Engineer: The target is dynein light chain from Chironomini, possibly a single domain of it: MAPQIDKGEIDKILTEKIEKILAEEKEFKNGKVKRWSDNIIRECLRELVKLQKPYKFIVTCIINQRCGNGLYQYVSCFSDPTKDIITTMHWKNDIIHCIVSVYALPVL
The starting antibody Fv, heavy-chain then light-chain, each numbered sequentially: VH: QVQLQQSGGGSVKPGGSLKLSCSASGFDLTSSSMSWVRQTPEKRLEWVASMNHKGNAIYPDTVKGRFTISRDTVKNIVYLQMSSLRSEDTAMYYCVRKRVSRAYWGQGTTVTVSS VL: DVLLTQTPLSLPVSLGEQASISCRSSQSIDESDGFTTLEWYLQKPGQSPKLLIYKIYLRASGVPDRFSGSGSGTDFTLKISRVEAEDLGIYYCFQEEDYRYTFGGGTKLEIK

Predicted complex (target, then binder):
């Protein structure tokens, strides 16, 4: 019974890194979105690699201005749920919606 | 550091008015929503007002038309103006700032409405 | 409008015992929205309420790991694996939708 990465541990990493980059932003600026997303993805990957588990990681980041319209992301995968970890963090403040997903797939 | 310092409150007769204050530090009201929540003597928590970062306010039906949330963005103070007070408005009133993984509550201000 | 129903209203417990508190929502929380979620607050005597659990199962900063949250749909649970004296107080479940707050009725955790 090999130890897997704890999904809750991933979810905490995601929350912490999103908040580090976005929590104190006072206005939405299109010109900052690439930098925000790059920083979030990089910081999340850095922490995921530190777990030193034999996984491949895919991190996606969606950043949208909160303006009253809905934003939804749905995922469907052909995967092994006993081994693969797929988790999505939905984060918002008053001006920004941010959705970050992590796909953690074991390397045998 | 985010801090919420409350003032105001006291005793008033039914039909009276009172204005509560919540001084915010560590963030700007123009970038955050603020809410007021009251705790009845029976220890129930009831939401009574919210204001988003743009200054738009919403209220539950129980206080709509009697309570008004407002703010001074220069002094960074949020207010709750309470009018036409009833005995059932007797409670400890809290100002609240919520984020995803964090919530900040003021220390509370007691309002007593009795004849 | 969402209604949150907590049980029990009073929970007497011995120190070191496990405690379990239930919160039932009148509407399913979650899966189509992704942003609507459930939280738990603890109000210790003489203090303001403090966030304990957010997003159903994530512990807020400084919250010991003896606290765990679980649940989905309409049924949610807070468990305390070994109750300590500092855990005494009133527990509330909570949900927010577009700045509208809904609280459960509260559960008072007290010593037998």
């Amino acid at each position: 019974m090999a130890p897997q990465i704890d999904k809750g541990e991933i979810d905490k990493i995601l929350t912490e890194k999103i908040e580090k980059i976005l929590a104190e932003e006072k206005e939405f600026k299109n010109g900052k979105v690439k930098r925000w997303s790059d920083n979030i993805i990089r910081e999340c990957l850095r922490e995921l690699v530190k777990l030193q588990k034999p996984y491949k990681f895919i991190v996606t980041c969606i950043i949208n201005q909160r303006c009253g319209n809905g934003l939804y992301q749905y995922v469907s995968c052909f995967s092994d749920p006993t081994k693969d970890i797929i988790t999505t963090m939905h984060w918002k403040n008053d001006i920004i919606h941010c959705i970050v997903s992590v796909y953690a797939l074991p390397v045998l | 550091q985010v801090q919420l310092q409350q003032s105001g409150g006291g005793s008033v007769k039914p039909g009276g008015s009172l204005k509560l204050s919540c001084s915010a530090s560590g963030f700007d009201l123009t970038s955050s929503s603020m809410s007021w929540v009251r705790q009845t003597p029976e220890k129930r928590l009831e939401w009574v007002a919210s204001m988003n970062h743009k200054g738009n306010a919403i209220y539950p039906d129980t206080v709509k038309g009697r309570f008004t949330i407002s703010r001074d963005t220069v002094k960074n103070i949020v207010y709750l103006q309470m009018s036409s007070l009833r005995s059932e408005d007797t409670a400890m009133y809290y100002c609240v700032r919520k984020r995803v993984s964090r919530a900040y509550w003021g220390q509370g201000t007691t309002v007593t409405v009795s004849s | 409008d969402v209604l949150l129903t907590q049980t029990p209203l009073s929970l007497p417990v011995s120190l070191g015992e496990q405690a379990s508190i239930s919160c039932r929502s009148s509407q399913s929380i979650d899966e189509s929205d992704g942003f609507t979620t459930l939280e738990w607050y603890l109000q210790k005597p003489g203090q303001s309420p403090k966030l304990l659990i957010y997003k159903i199962y994530l512990r807020a900063s400084g919250v010991p790991d003896r606290f765990s949250g679980s649940g989905s749909g309409t049924d949610f649970t807070l468990k305390i694996s070994r109750v300590e004296a500092e855990d005494l107080g009133i527990y509330y479940c909570f949900q927010e939708e577009d700045y509208r707050y809904t609280f459960g009725g509260g559960t008072k955790l007290e010593i037998k």
Every structure and every verdict on binding here is computed, not measured. The first design joins three light-chain CDR-L1 and CDR-L2 mutations, E31N/G34E/L58F. How would you characterise their impact on the bound state?

Analyst: The bound state is predicted to be strongly destabilised, so the starting antibody remains the working design. In it, L58 rests against target D11, G34 only grazes H90, and E31 has no lasting contact. The variant yields no reliable docked arrangement, so there are no new contacts to compare. One possible factor is G34E, which puts a larger, charged side chain where there was almost none, but the three mutations can't be separated.

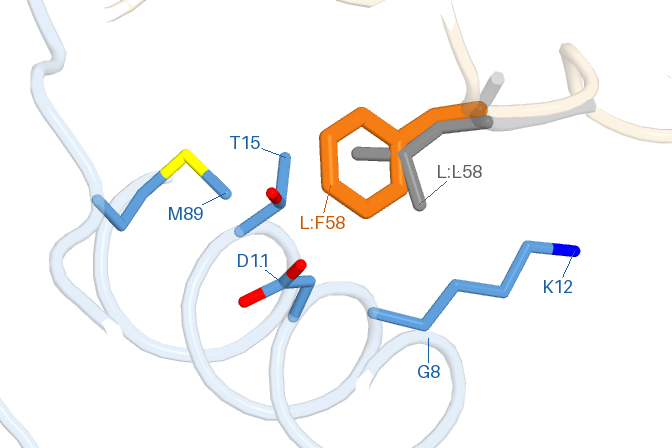
Light-chain L58F, with the old side chain in gray, the new one in orange and target residues G8, D11, K12, T15 and M89 in blue; the variant is laid onto the earlier design's pose. Only one of the repeated predictions is pictured each time, with dashes for its possible hydrogen bonds; the discussion ignores those that don't recur across predictions.

Engineer: Next, also in the light chain, D33Y in CDR-L1 with Y57K/R59Q in CDR-L2. What is the expected affinity change?

Analyst: A large decrease is predicted, and none of the three is kept. In the working design, D33 lightly touches Y72 and H90, Y57 hydrogen-bonds to K7 and D11, and the backbone of R59 hydrogen-bonds to K12. Again the variant gives no dependable pose. The added bulk of Y33 may be hard to accommodate, though the blame could lie with any of the three.

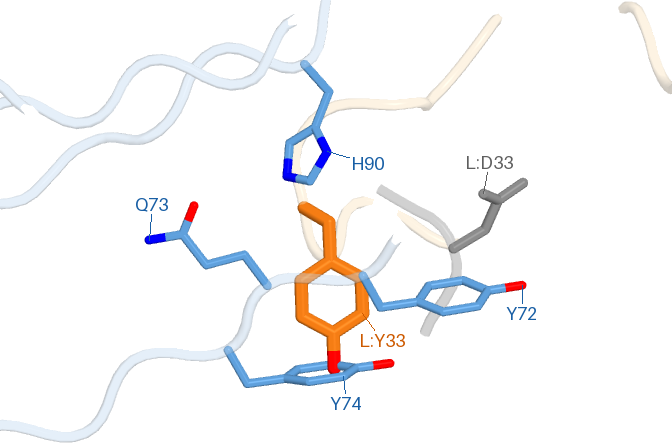
Light-chain D33Y beside target residues Y72, Q73, Y74 and H90, laid onto the earlier design's pose.

Engineer: Now heavy-chain R99E in CDR-H3, with light-chain S32L/D33L in CDR-L1. Would this design bind the target any differently from the working design?

Analyst: Yes, more weakly, according to the predictions, so the working design stands. R99 starts out just brushing A23; E99 lies against E19, with E24 also close. An acid facing two acids probably repels them. In the light chain, S32 loses its backbone hydrogen bond to Y74, while L33 gains contact with Y72. Heavy-chain H53 and V100 pick up hydrogen bonds to D94 and E19, but these don't rescue the design. The shares of the three mutations remain unknown.

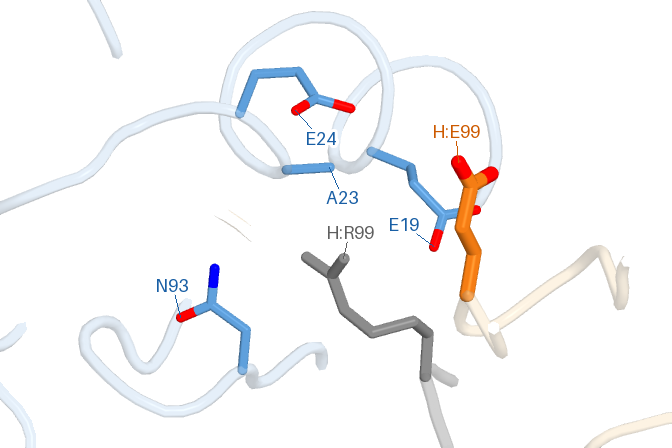
Heavy-chain R99E near target residues E19, A23, E24 and N93.

Engineer: Take a single mutation, heavy-chain V100T in CDR-H3. How does it affect the bound state?

Analyst: The bound state is predicted to be essentially unaltered, and V100 stays. Both side chains lie against W91. T100 adds a hydrogen bond to the backbone of K92, but neighbouring S101 loses its backbone hydrogen bond to E19. The gain and the loss may roughly cancel.

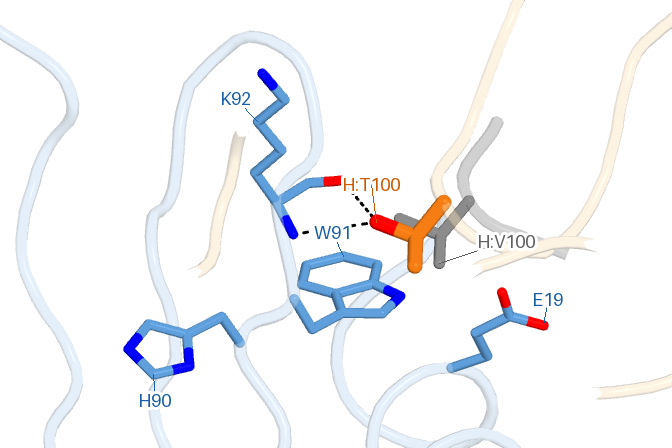
Heavy-chain V100T with target residues E19, H90, W91 and K92.

Engineer: And heavy-chain M34L in CDR-H1, again alone? What affinity change is expected?

Analyst: An increase is predicted, and L34 joins the working design. Neither M34 nor L34 has a lasting contact with the target, and no other contact changes. The interface therefore doesn't explain the gain.

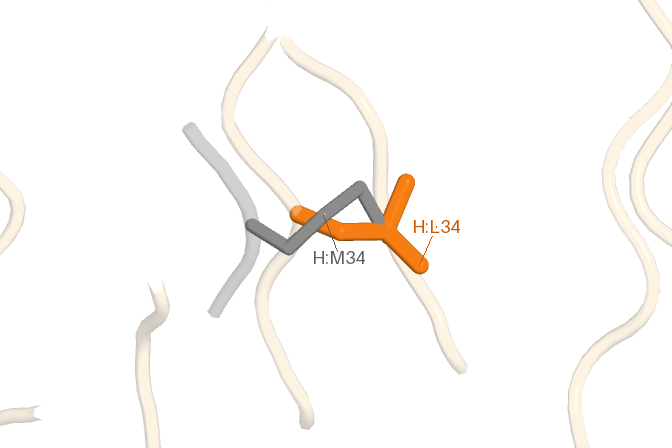
Heavy-chain M34L, with no target residue close enough to be drawn.

Engineer: With L34 in place, try heavy-chain S33H/V100N, in CDR-H1 and CDR-H3. Does it bind any differently?

Analyst: Yes, much more weakly by prediction, so neither mutation is carried forward. The local contacts look richer: H33 keeps the backbone hydrogen bond to D94 and adds a side-chain one, while N100 still touches W91 and hydrogen-bonds to the backbone of K92. Across the interface, however, light-chain F35 loses H90, W91 and I99. Histidine is much larger than serine and may disturb the fit, but N100 changed too.

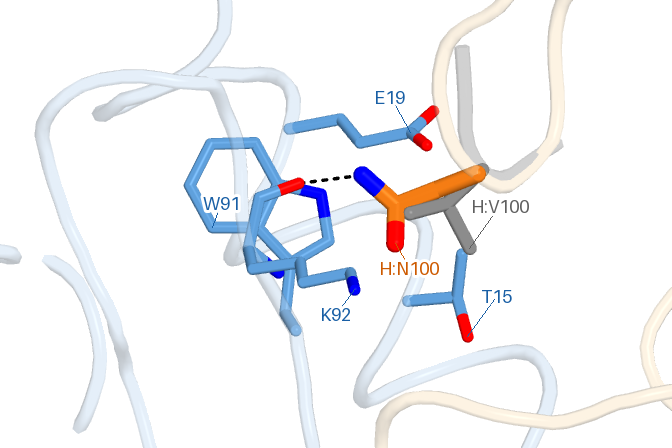
Heavy-chain V100N with target residues T15, E19, W91 and K92.

Engineer: Turn to two light-chain aromatics, F35I in CDR-L1 and Y54I in the framework. What happens to the bound state?

Analyst: It is predicted to be strongly destabilised, and both aromatics stay. F35 covers H90, W91, K92, H97 and I99; I35 makes only slight contact with Y72 and K92. Y54 rests against T15, which I54 merely grazes. New contacts from S32, D33 and Y99 don't compensate. Isoleucine is shorter than either aromatic, so it probably reaches less of the target, though the pair can't be divided.

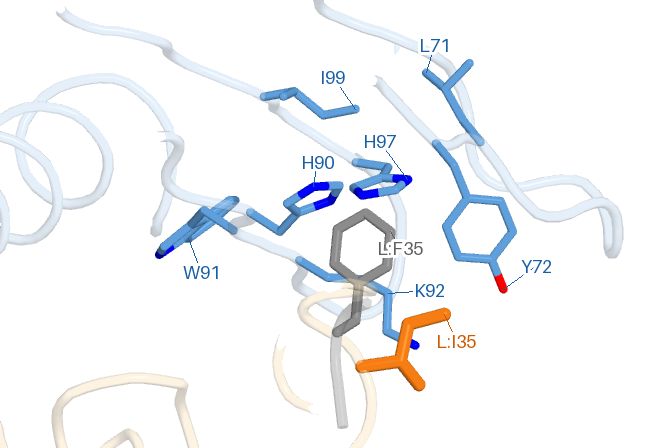
Light-chain F35I among target residues L71, Y72, H90, W91, K92, H97 and I99.

Engineer: Then three polar light-chain residues: K55L/R59L in CDR-L2 and Y99E in CDR-L3. What is the expected affinity change?

Analyst: A large decrease, by prediction, so all three originals remain. K55 lies against M89 and its side chain hydrogen-bonds to the backbone of H90. R59 uses its backbone to hydrogen-bond to K12, with the two positive charges close together. Y99 hydrogen-bonds to D94. The variant has no trustworthy pose. Light-chain E99 would probably be repelled by D94, but the other two mutations may matter as much.

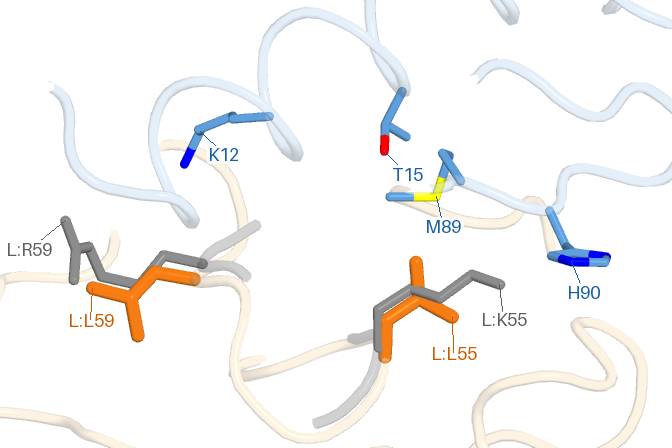
Light-chain K55L and R59L near target residues K12, T15, M89 and H90.

Engineer: Back to the heavy chain, with S32T in CDR-H1 and S101T in CDR-H3. Would this design bind differently?

Analyst: Yes, more strongly, the predictions say, and both threonines enter the working design. S101 hydrogen-bonds to E19 through backbone and side chain alike. T101 keeps both bonds and also lies against T15, E16 and E19, perhaps because its extra methyl group fills space there. Residue 32 only skims D94 either way. Other contacts shift as well, including a new backbone hydrogen bond from H53 to D94, so S101T can't be given sole credit.

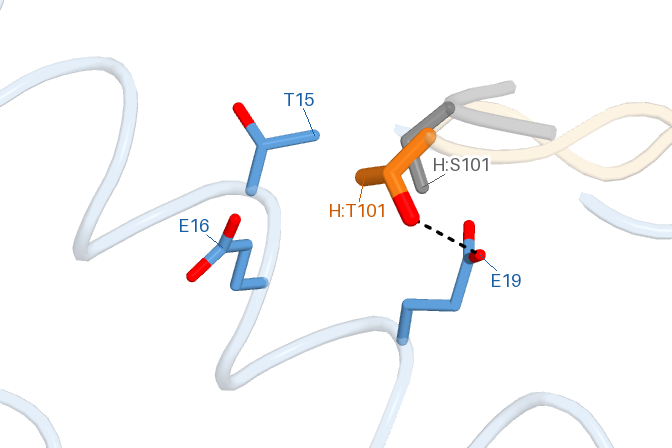
Heavy-chain S101T with target residues T15, E16 and E19.

Engineer: Now light-chain E97Q in CDR-L3, by itself. What is its impact on the bound state?

Analyst: The bound state is predicted to be more or less unaltered, and E97 stays for now. Neither side chain holds a lasting contact with the target. Heavy-chain S33 loses its backbone hydrogen bond to D94 and light-chain F35 loses W91 and I99, yet the prediction hardly moves. The contacts don't show why.

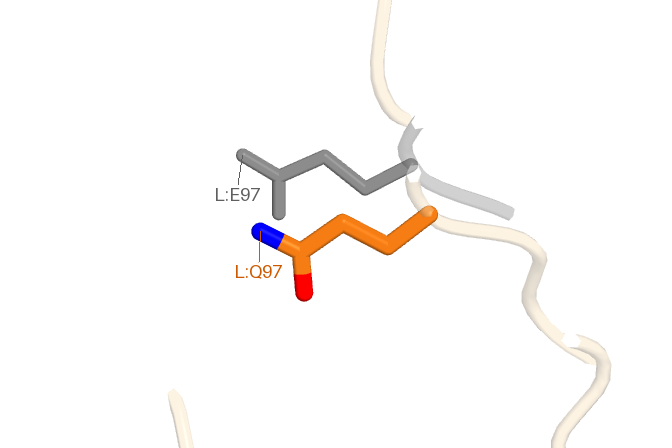
Light-chain E97Q, with no target residue close enough to be drawn.

Engineer: Suppose E97Q returns alongside light-chain T36V in CDR-L1 and heavy-chain S33T in CDR-H1. What affinity change do you expect?

Analyst: An increase is predicted, and all three mutations are carried forward. S33 hydrogen-bonds to D94 through its backbone; T33 keeps that bond and adds one from its side chain. V36 and Q97 have no lasting target contact. The second bond to D94 may help. E97Q made little difference alone, but the shares of S33T and T36V remain open.

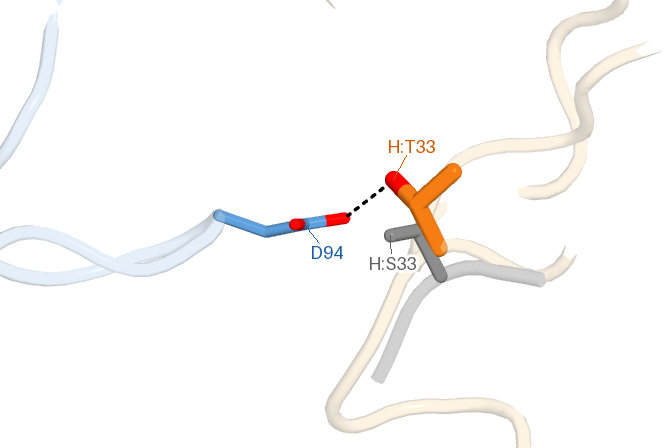
Heavy-chain S33T beside target residue D94.

Engineer: On that updated design, try light-chain D33N in CDR-L1. Does it bind any differently?

Analyst: No, essentially no differently by prediction, so D33 stays. D33 just grazes Y72, whereas N33 lies against it and gains a backbone hydrogen bond to H90. Those extra contacts bring no predicted benefit, and the structure doesn't say why. Asparagine is close to aspartate in size, which may be why the swap is tolerated.

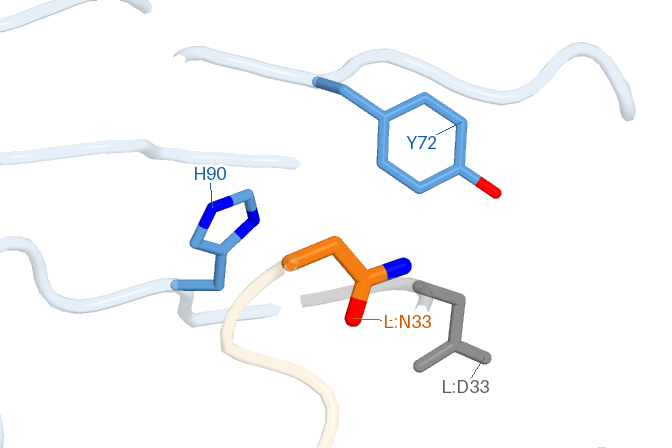
Light-chain D33N with target residues Y72 and H90, the old binder laid onto the new pose.

Engineer: Three heavy-chain mutations next: S31R in CDR-H1 and R97Y/R99N in CDR-H3. How do they affect the bound state?

Analyst: The bound state is predicted to be strongly destabilised, and all three are dropped. In the working design, R97 forms a salt bridge with E24, and R99 forms salt bridges with E19 and E24 while touching A23. Y97 has no lasting contact, and N99 keeps only E19. R31 reaches E24 but also crowds the like-charged K26. Losing two positive charges opposite acids is a likely cause, though S31R may contribute.

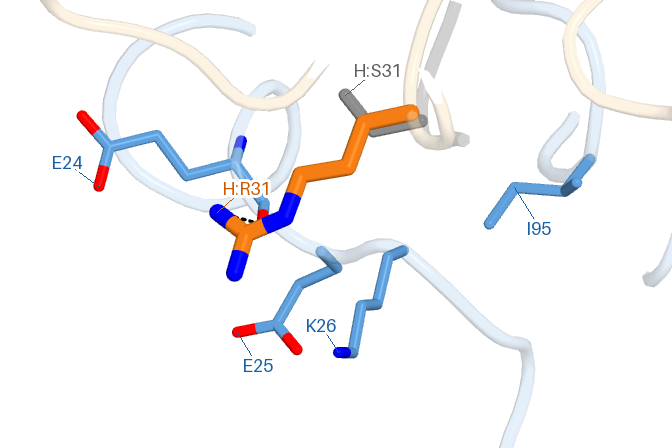
Heavy-chain S31R near target residues E24, E25, K26 and I95.

Engineer: What affinity change is expected for heavy-chain S31M in CDR-H1 and H53D in CDR-H2, with light-chain D33W in CDR-L1?

Analyst: A large decrease is predicted, so the working design is unchanged. H53 hydrogen-bonds to D94 through backbone and side chain, and also touches I95. D53 keeps the backbone bond but loses the side-chain one and I95. Its negative charge beside D94 is probably unfavourable. M31 still covers K26, and W33 makes only light contact with Y72 and H90. The three effects can't be separated.

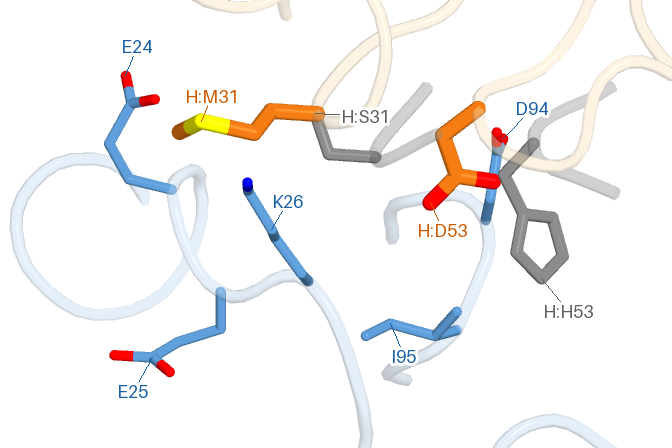
Heavy-chain H53D and S31M near target residues E24, E25, K26, D94 and I95.

Engineer: And light-chain F35M in CDR-L1 with Y57R in CDR-L2? Would that bind differently?

Analyst: No, about the same by prediction, so neither is adopted. F35 now touches K92 and H97; M35 keeps K92. Y57 hydrogen-bonds to K7 and D11, while R57 holds no lasting contact. The contacts suggest a loss that the prediction doesn't show, and nothing in the structure accounts for it.

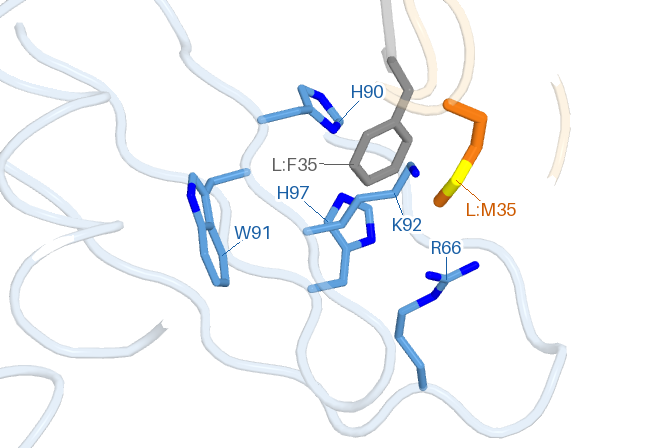
Light-chain F35M with target residues R66, H90, W91, K92 and H97.

Engineer: So which design comes out best?

Analyst: The one carrying heavy-chain S32T/S33T/M34L/S101T and light-chain T36V/E97Q. It is predicted to bind far more strongly than the starting antibody.
Best design, heavy-chain then light-chain: VH: QVQLQQSGGGSVKPGGSLKLSCSASGFDLTSTTLSWVRQTPEKRLEWVASMNHKGNAIYPDTVKGRFTISRDTVKNIVYLQMSSLRSEDTAMYYCVRKRVTRAYWGQGTTVTVSS VL: DVLLTQTPLSLPVSLGEQASISCRSSQSIDESDGFVTLEWYLQKPGQSPKLLIYKIYLRASGVPDRFSGSGSGTDFTLKISRVEAEDLGIYYCFQEQDYRYTFGGGTKLEIK

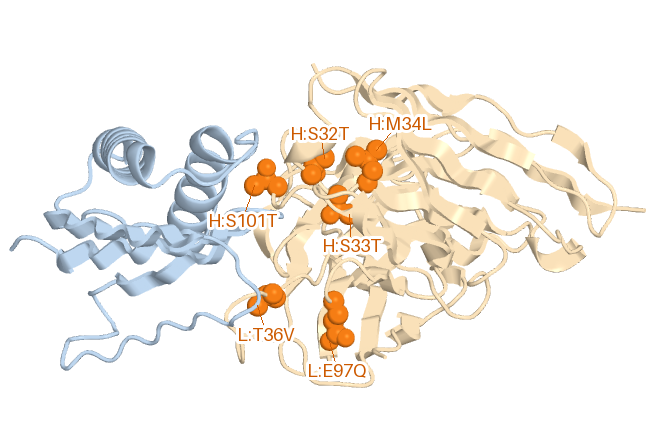
The whole final complex, with the target in pale blue, the binder in pale orange and the side chains that differ from the start as orange spheres.

Engineer: What does this target want from a binder?

Analyst: In the heavy chain, the predictions favor positive charge at 97 and 99, facing E19 and E24; designs that remove it fare worse, though always with other mutations present. They favor threonine at 101, against T15, E16 and E19, and a small hydroxyl residue at 33, beside D94. Both threonines arrived in company, so their credit is provisional. H53 also serves D94, where an acid is best avoided. At 100, valine and threonine look equivalent. L34 helps alone, without touching the target.

In the light chain, F35 covers the strand around K92 and H97. Methionine seems tolerated there, while isoleucine appears only in a much weaker design. At 33, asparagine matches aspartate, but leucine, tyrosine and tryptophan all occur in losing combinations, so bulk is a risk. K55 and Y99 supply polar contacts to H90 and D94 and are worth keeping, though they were only changed together. Y57 is unsettled: lysine sits in a failing group, arginine in a neutral one.

The broader caution is that added contacts don't guarantee a better prediction: S33H/V100N gains several locally and still falls far behind.